# Shaping a minibinder against a bacterial MbtH family protein

The binder covers a surface of this bacterial MbtH family protein made of an exposed strand and the loops around it, where tryptophans, prolines and a methionine lie among charged side chains. The binder is a 93-residue minibinder.

Target sequence: MENTDTGEGVEDAYFVVVNDEEQHSIWAAGRPVPDGWRTVGEARDKAACLAYIEEHWTDMRPKSVRDALAASGGHHA

Starting binder sequence: SALLNLLKSLGGVKYVEFREKYIPGEKYRLFVYFDEDEELSEEDALSIVFKSAPSKEEAEENIKFTIEFLKKQAKKIIVYDPDGNEYIVVFEN

All structures and effects described here are computed predictions of the interface, not measurements. Each trial alters the parent sequence, meaning the best design so far, and is compared with it. Changes are carried forward only when they improve on it.

## Strand 3, helix 2 and nearby loops

What does K27Y/L70Y do in a binder loop and helix 2?

The variant ranks far lower. In the parent sequence, L70 rests against target W37, while K27 only grazes target E54. With both tyrosines, the binder cannot be placed reliably. A bulky polar ring may fit poorly beside W37, but either change could be responsible.

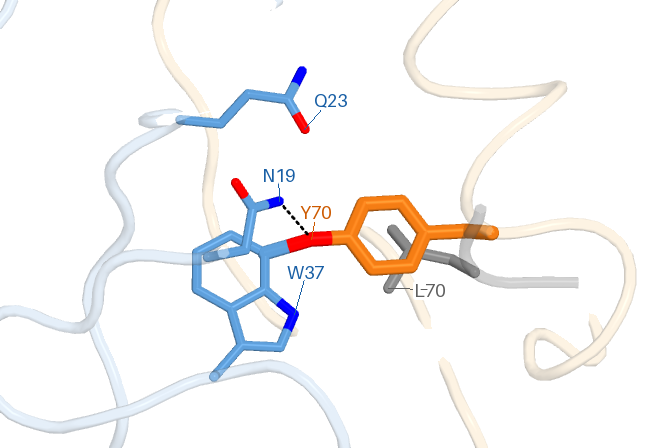
L70Y is shown near target N19, Q23 and W37, with the old side chain gray, the new one orange and target residues blue. Only one of the repeated predictions is pictured each time, with dashes for its possible hydrogen bonds; some don't hold up in repeat predictions, and the text doesn't count them.

How does E43K/L46W fare in strand 3 and the loop before it?

The calculation strongly disfavors it. Binder L46 normally nestles against target S25, W27 and W37, whereas E43 only brushes target Y14 and A28. No dependable complex emerges. Tryptophan may overfill the leucine's space, although the charge reversal could also matter.

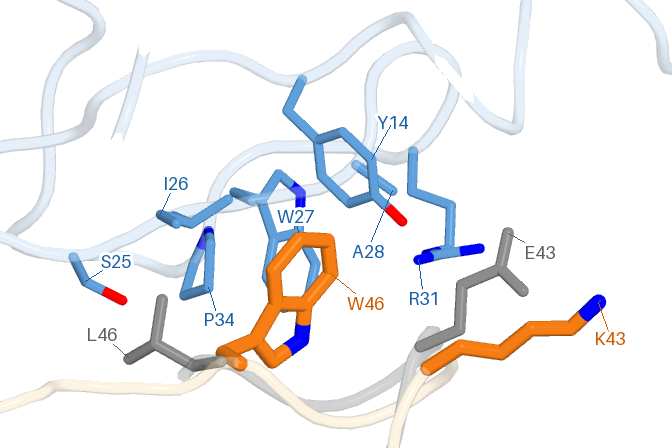
L46W/E43K is laid onto the earlier design's pose, near target Y14, S25, I26, W27, A28, R31 and P34.

What happens with D44F/A45V, just ahead of strand 3?

The predicted effect is large and negative. Binder D44 forms a salt bridge with target R31, and A45 has little contact with target I26 and W27. Phenylalanine cannot preserve that charge pairing, which may help explain why the variant has no clear placement.

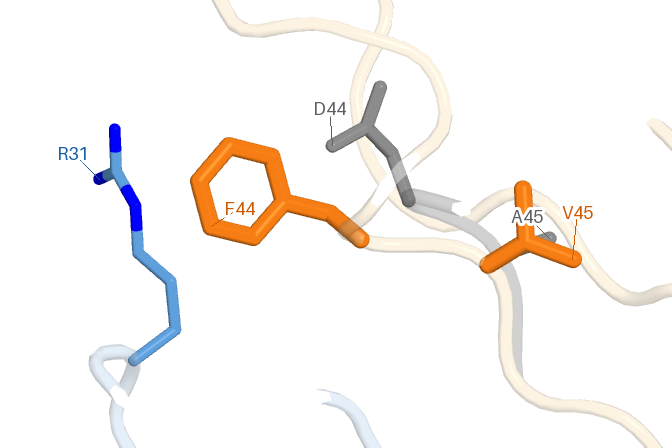
D44F/A45V is shown beside target R31.

How does helix 2 respond to N62F/F69E?

The ranking is about the same, so the parent sequence stays. Binder N62 touches target M60, and phenylalanine extends that contact to R61 and P62. Meanwhile, glutamate at 69 gives up the ring's contacts with target N19, G36 and W37. A gain and a loss may cancel, or both may be small.

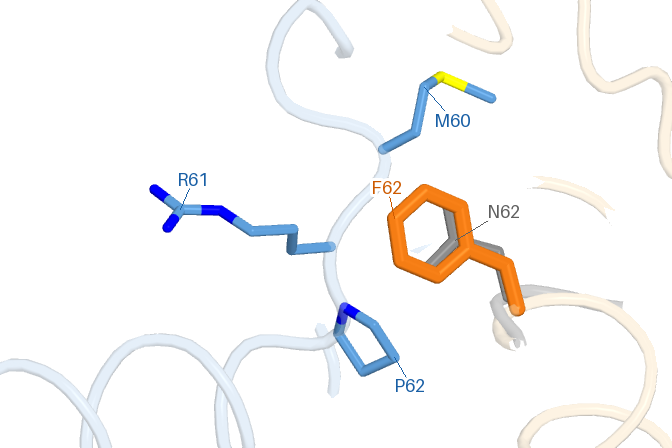
N62F is shown with target M60, R61 and P62.

## The loop after strand 3 and the adjoining helix

What is the effect of F50W in this loop?

Predicted binding is weaker. Both rings lie against target W57 and M60. Binder S47 gains contact with target I26, but K51 loses its hydrogen bond to the target W57 backbone, and F69 leaves target W37. The larger ring seems to unsettle other contacts without finding new partners.

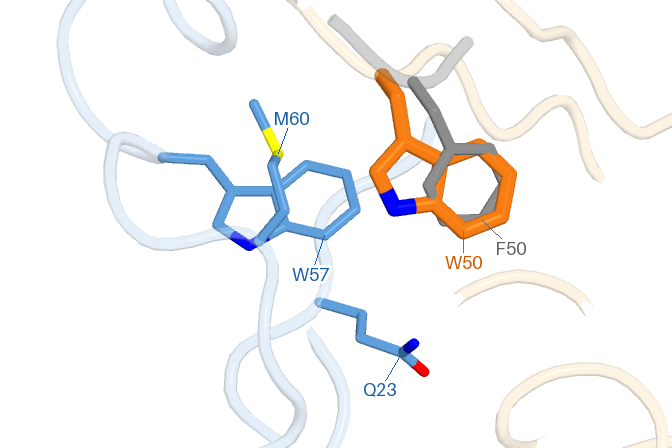
F50W is shown with target Q23, W57 and M60.

And K51P, one position along?

It ranks far higher and becomes the parent sequence. The lysine touches target E54 and M60, makes a salt bridge with E54, and hydrogen-bonds to the backbones of E54 and W57. Proline instead sits against target W57, T58, D59 and M60.

Binder A59 and I63 now reach target M60 too, and E43 hydrogen-bonds to target Y14. Binder S47 loses its bond to target S25, and F69 its contact with target N19. A compact, rigid ring probably seats this loop closely enough to outweigh the lost polar interactions.

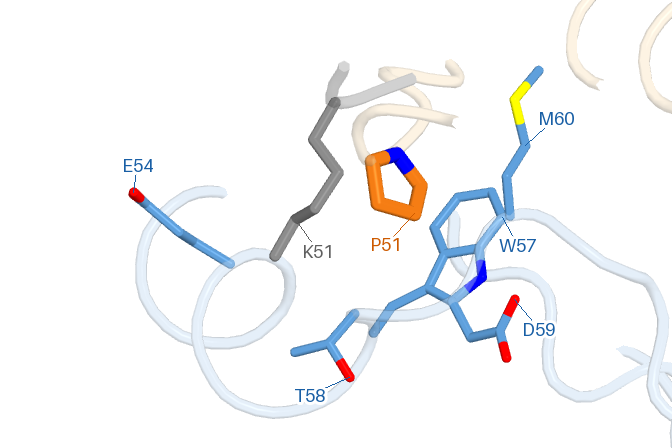
K51P is shown with target E54, W57, T58, D59 and M60.

How does I63M compare in helix 2?

It ranks worse. Either side chain contacts target M60, and binder S47 regains its backbone hydrogen bond to target S25. The contacts do not explain the drop, though flexible methionine may offer a less settled surface than branched isoleucine.

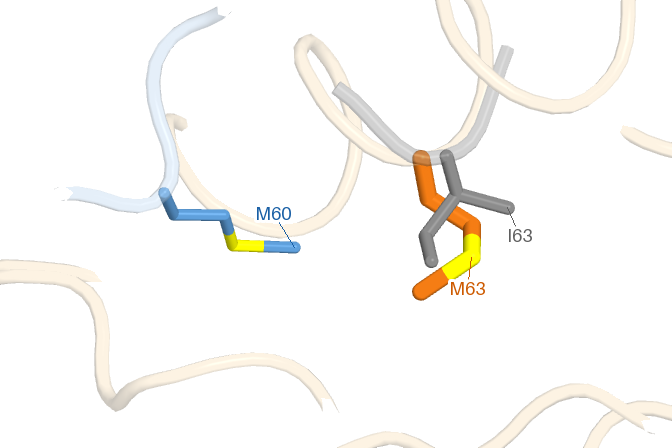
I63M is shown next to target M60.

What comes of A53V/F69L, in the loop and helix 2?

The predicted effect is neutral, and the pair is not kept. Valine retains the alanine's contact with target M60. Leucine gives up the phenylalanine's contact with target W37 and only skims N19, E21 and Q23. Binder P51 and E58 both lose their proximity to target D59, trading away a contact but easing a like-charge approach.

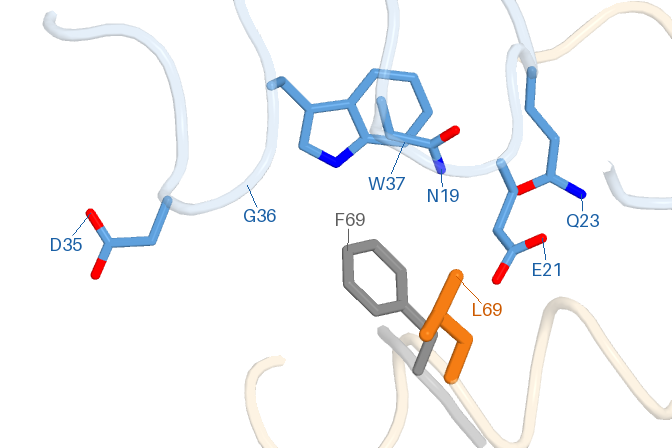
F69L is shown with target N19, E21, Q23, D35, G36 and W37.

## Strand 3, its flanking loops and the end of helix 2

What does Y28K/I48V do in a loop and strand 3?

Predicted binding is much weaker. Binder I48 lies against target W37 and W57, while Y28 only just reaches target M60. The variant's position on the target is uncertain. Valine may be too short to span the two tryptophans, but replacing an aromatic ring with a charge could also contribute.

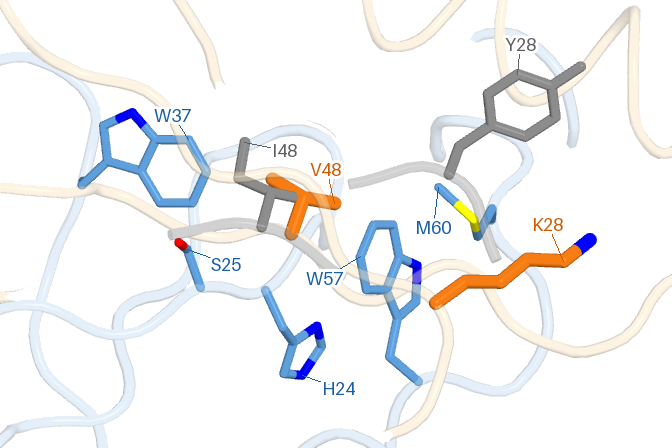
I48V/Y28K is shown with target H24, S25, W37, W57 and M60.

How does D35R/Q73Y fare, in a loop and at the end of helix 2?

It is heavily disfavored. Binder position 35 has no lasting target contact before or after, and tyrosine loses the light touch of Q73 on target P34 and D35. Binder F34 leaves target W27, and hydrogen bonds to target Y14 and R31 disappear. New contacts along strand 3, with target S25, P34 and L50, apparently do not compensate.

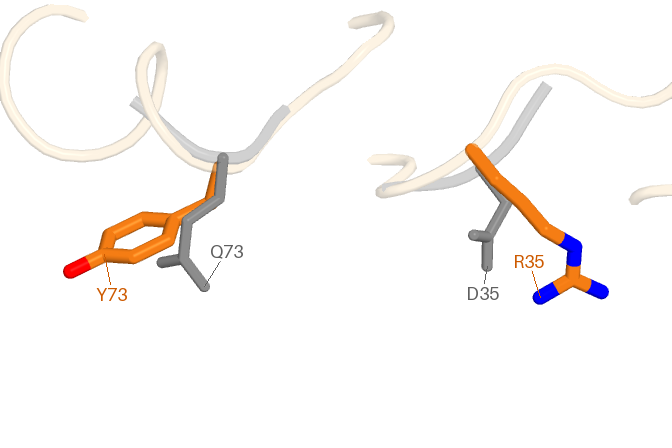
Q73Y/D35R is shown with the old binder laid onto the new pose, and no target residue is close enough to be drawn.

What about D44Q/L46H, at the entry to strand 3?

This pair ranks far worse. In the current parent sequence, D44 makes a backbone hydrogen bond with target R31, and L46 meets target S25, W27 and W37. The variant finds no reliable placement. Polar histidine may suit the tryptophan surface poorly, and glutamine removes a negative charge near the arginine.

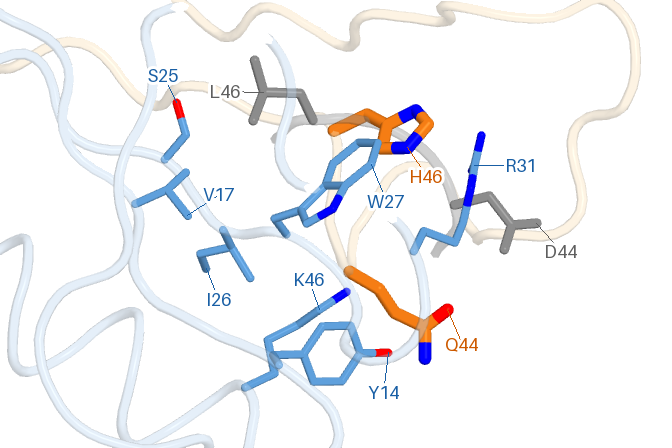
L46H/D44Q is laid onto the earlier design's pose, near target Y14, V17, S25, I26, W27, R31 and K46.

What happens with P51D, in the loop after strand 3?

The predicted effect is strongly negative. Aspartate abandons the proline's contacts with target W57 through M60 and lies against target E54, pairing like charges. Binder A59 and I63 lose target M60, and new contacts with target S25, D35 and V65 do not make up for it. Repulsion and looser seating probably both contribute.

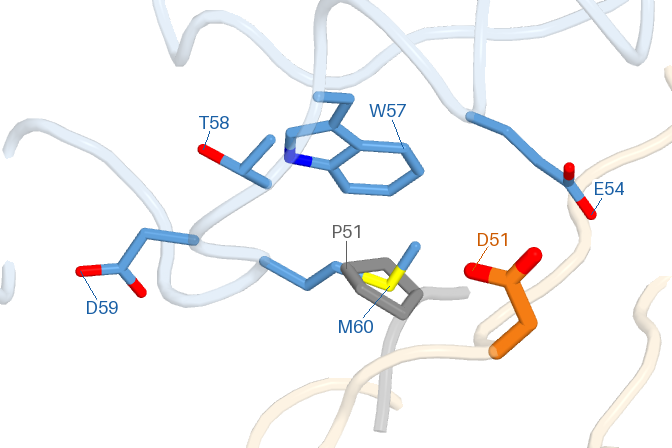
P51D is shown with target E54, W57, T58, D59 and M60.

How does the entry to strand 3 respond to D44F/L46I?

The variant ranks much lower. With no trustworthy complex, neither the bond from binder position 44 to target R31 nor the contacts of position 46 with target W27 and W37 can be confirmed. Isoleucine preserves hydrophobicity but alters shape. D44F also appears in an earlier disfavored pair, which casts suspicion on it without isolating it.

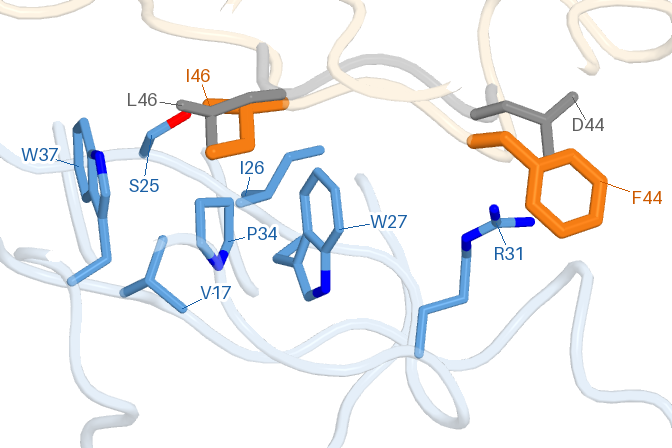
L46I/D44F is shown with target V17, S25, I26, W27, R31, P34 and W37.

What follows from D35Q/Q73H, in a loop and helix 2?

The calculation disfavors it. Neither new residue holds a target contact, so the slight touch of binder Q73 on target P34 and D35 is gone. Binder D44 also loses its bond to target R31, and F69 leaves target W37. The effect may be indirect, through a shift in how the binder sits.

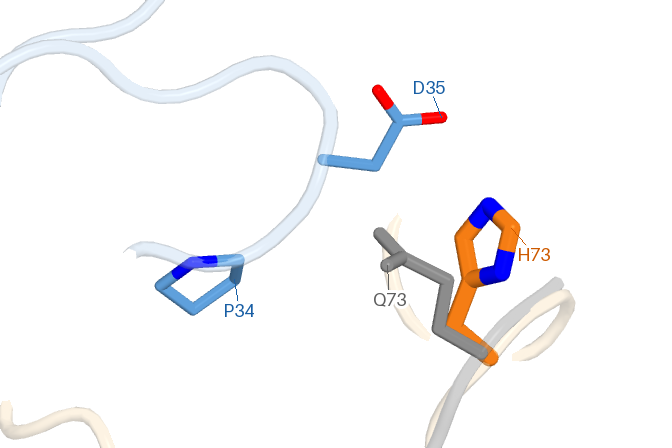
Q73H is shown near target P34 and D35.

## Helix 2 and its neighbors

What does D35E/N62A do in a loop and the middle of helix 2?

Predicted binding is stronger, and both changes enter the parent sequence. Binder position 35 still has no steady target partner, and alanine keeps the asparagine's contact with target M60. Binder Y28 now rests against M60, and S52 forms a backbone-to-backbone hydrogen bond with it.

Binder E58 trades its like-charge approach to target D59 for a salt bridge with R61, while E43 loses its bond to target Y14. The smaller residue at 62 may let the surfaces close together, but the two changes cannot be credited separately.

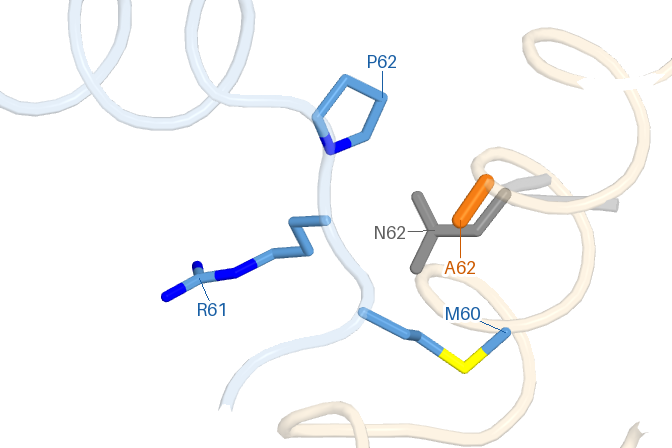
N62A is shown with target M60, R61 and P62.

How does A62L compare at that helix position?

It ranks lower. Leucine reaches target R61 and P62 as well as M60, yet binder Y28 and S52 lose their interactions with M60, and P51 leaves target D59. Extra bulk may prop the surfaces apart. Phenylalanine reached the same residues without a net gain, though in a different parent sequence and with a second change.

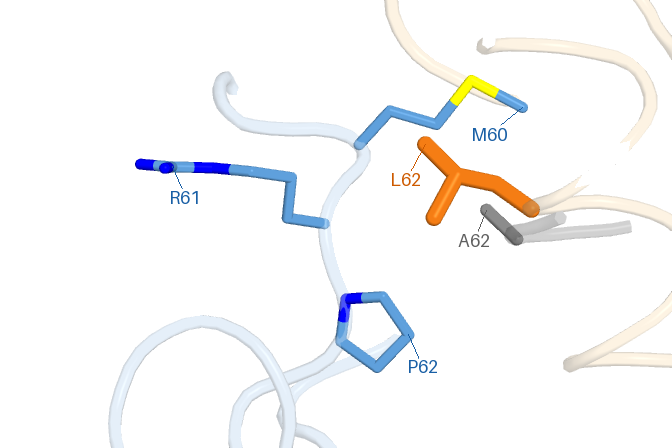
A62L is shown with target M60, R61 and P62.

What is the effect of S52N/F65W, in helix 2 and the preceding loop?

The predicted effect is negative. Asparagine loses the serine's backbone hydrogen bond to target M60 and makes only glancing contact with T58 and M60. At binder position 65, the larger ring keeps target P62 but exchanges E21 for V65. The missing backbone bond is a plausible cost.

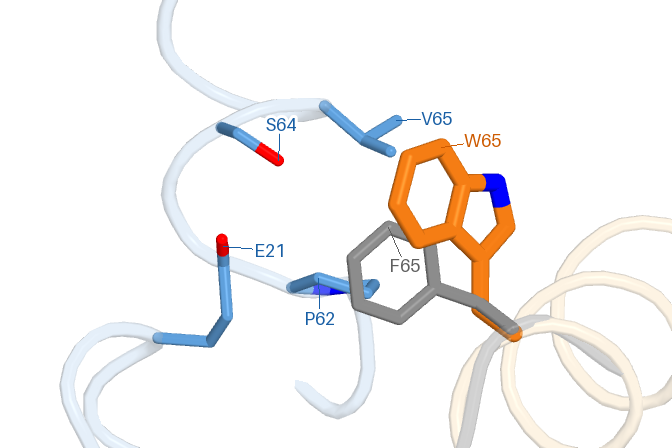
F65W is shown with target E21, P62, S64 and V65.

And S47E/F65W, in strand 3 and helix 2?

Predicted binding is essentially unchanged, so neither change is kept. Glutamate preserves the backbone pairing with target I26 and adds a salt bridge to target K46. Tryptophan retains target E21 and P62 and adds Q23. This hints that S52N accounts for the previous drop, unless the new salt bridge masks a cost of F65W.

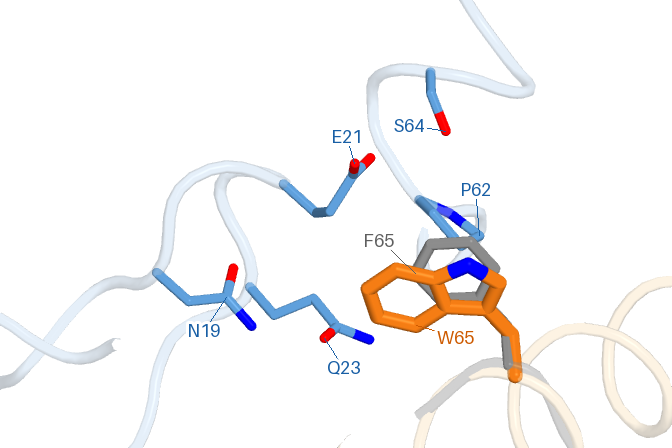
F65W is shown with target N19, E21, Q23, P62 and S64.

## What this target wants from a binder

The best design carries D35E/K51P/N62A. It ranks far higher than the starting binder, and its interface is predicted with confidence.

Final binder sequence: SALLNLLKSLGGVKYVEFREKYIPGEKYRLFVYFEEDEELSEEDALSIVFPSAPSKEEAEEAIKFTIEFLKKQAKKIIVYDPDGNEYIVVFEN

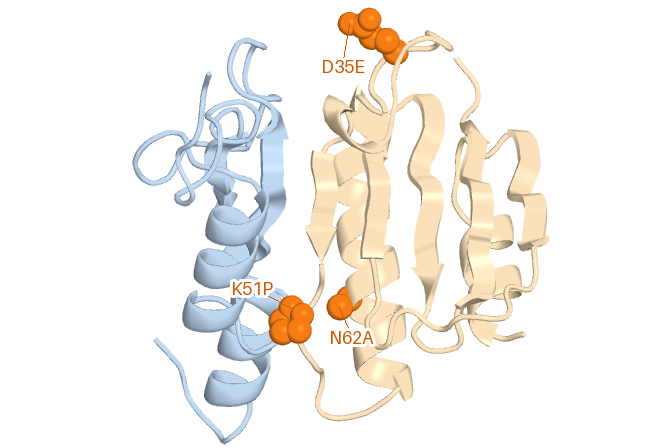
The final complex is shown with the target pale blue, the binder pale orange and side chains that differ from the start as orange spheres.

The predictions favor a close, largely nonpolar fit around target M60. Proline at binder position 51 has the clearest support, and F50 and I63 each outrank the alternative tried. Alanine is preferred to leucine at 62. Binder S52 supplies a backbone hydrogen bond to M60, and E58 pairs with target R61.

The predictions also favor keeping binder L46, I48 and L70 against the target's tryptophans, with D44 near target R31 and the backbone of position 47 paired with target I26. Support for those side chains comes only from paired changes, as does the apparent tolerance at binder positions 47, 53, 65 and 69.

The calculations argue against an acidic residue at binder position 51 near target E54, extra bulk at 50, leucine at 62, and the tested replacements around 44 and 46. Here, a side chain that touches more of the target does not necessarily strengthen predicted binding, because its neighbors may lose their own contacts.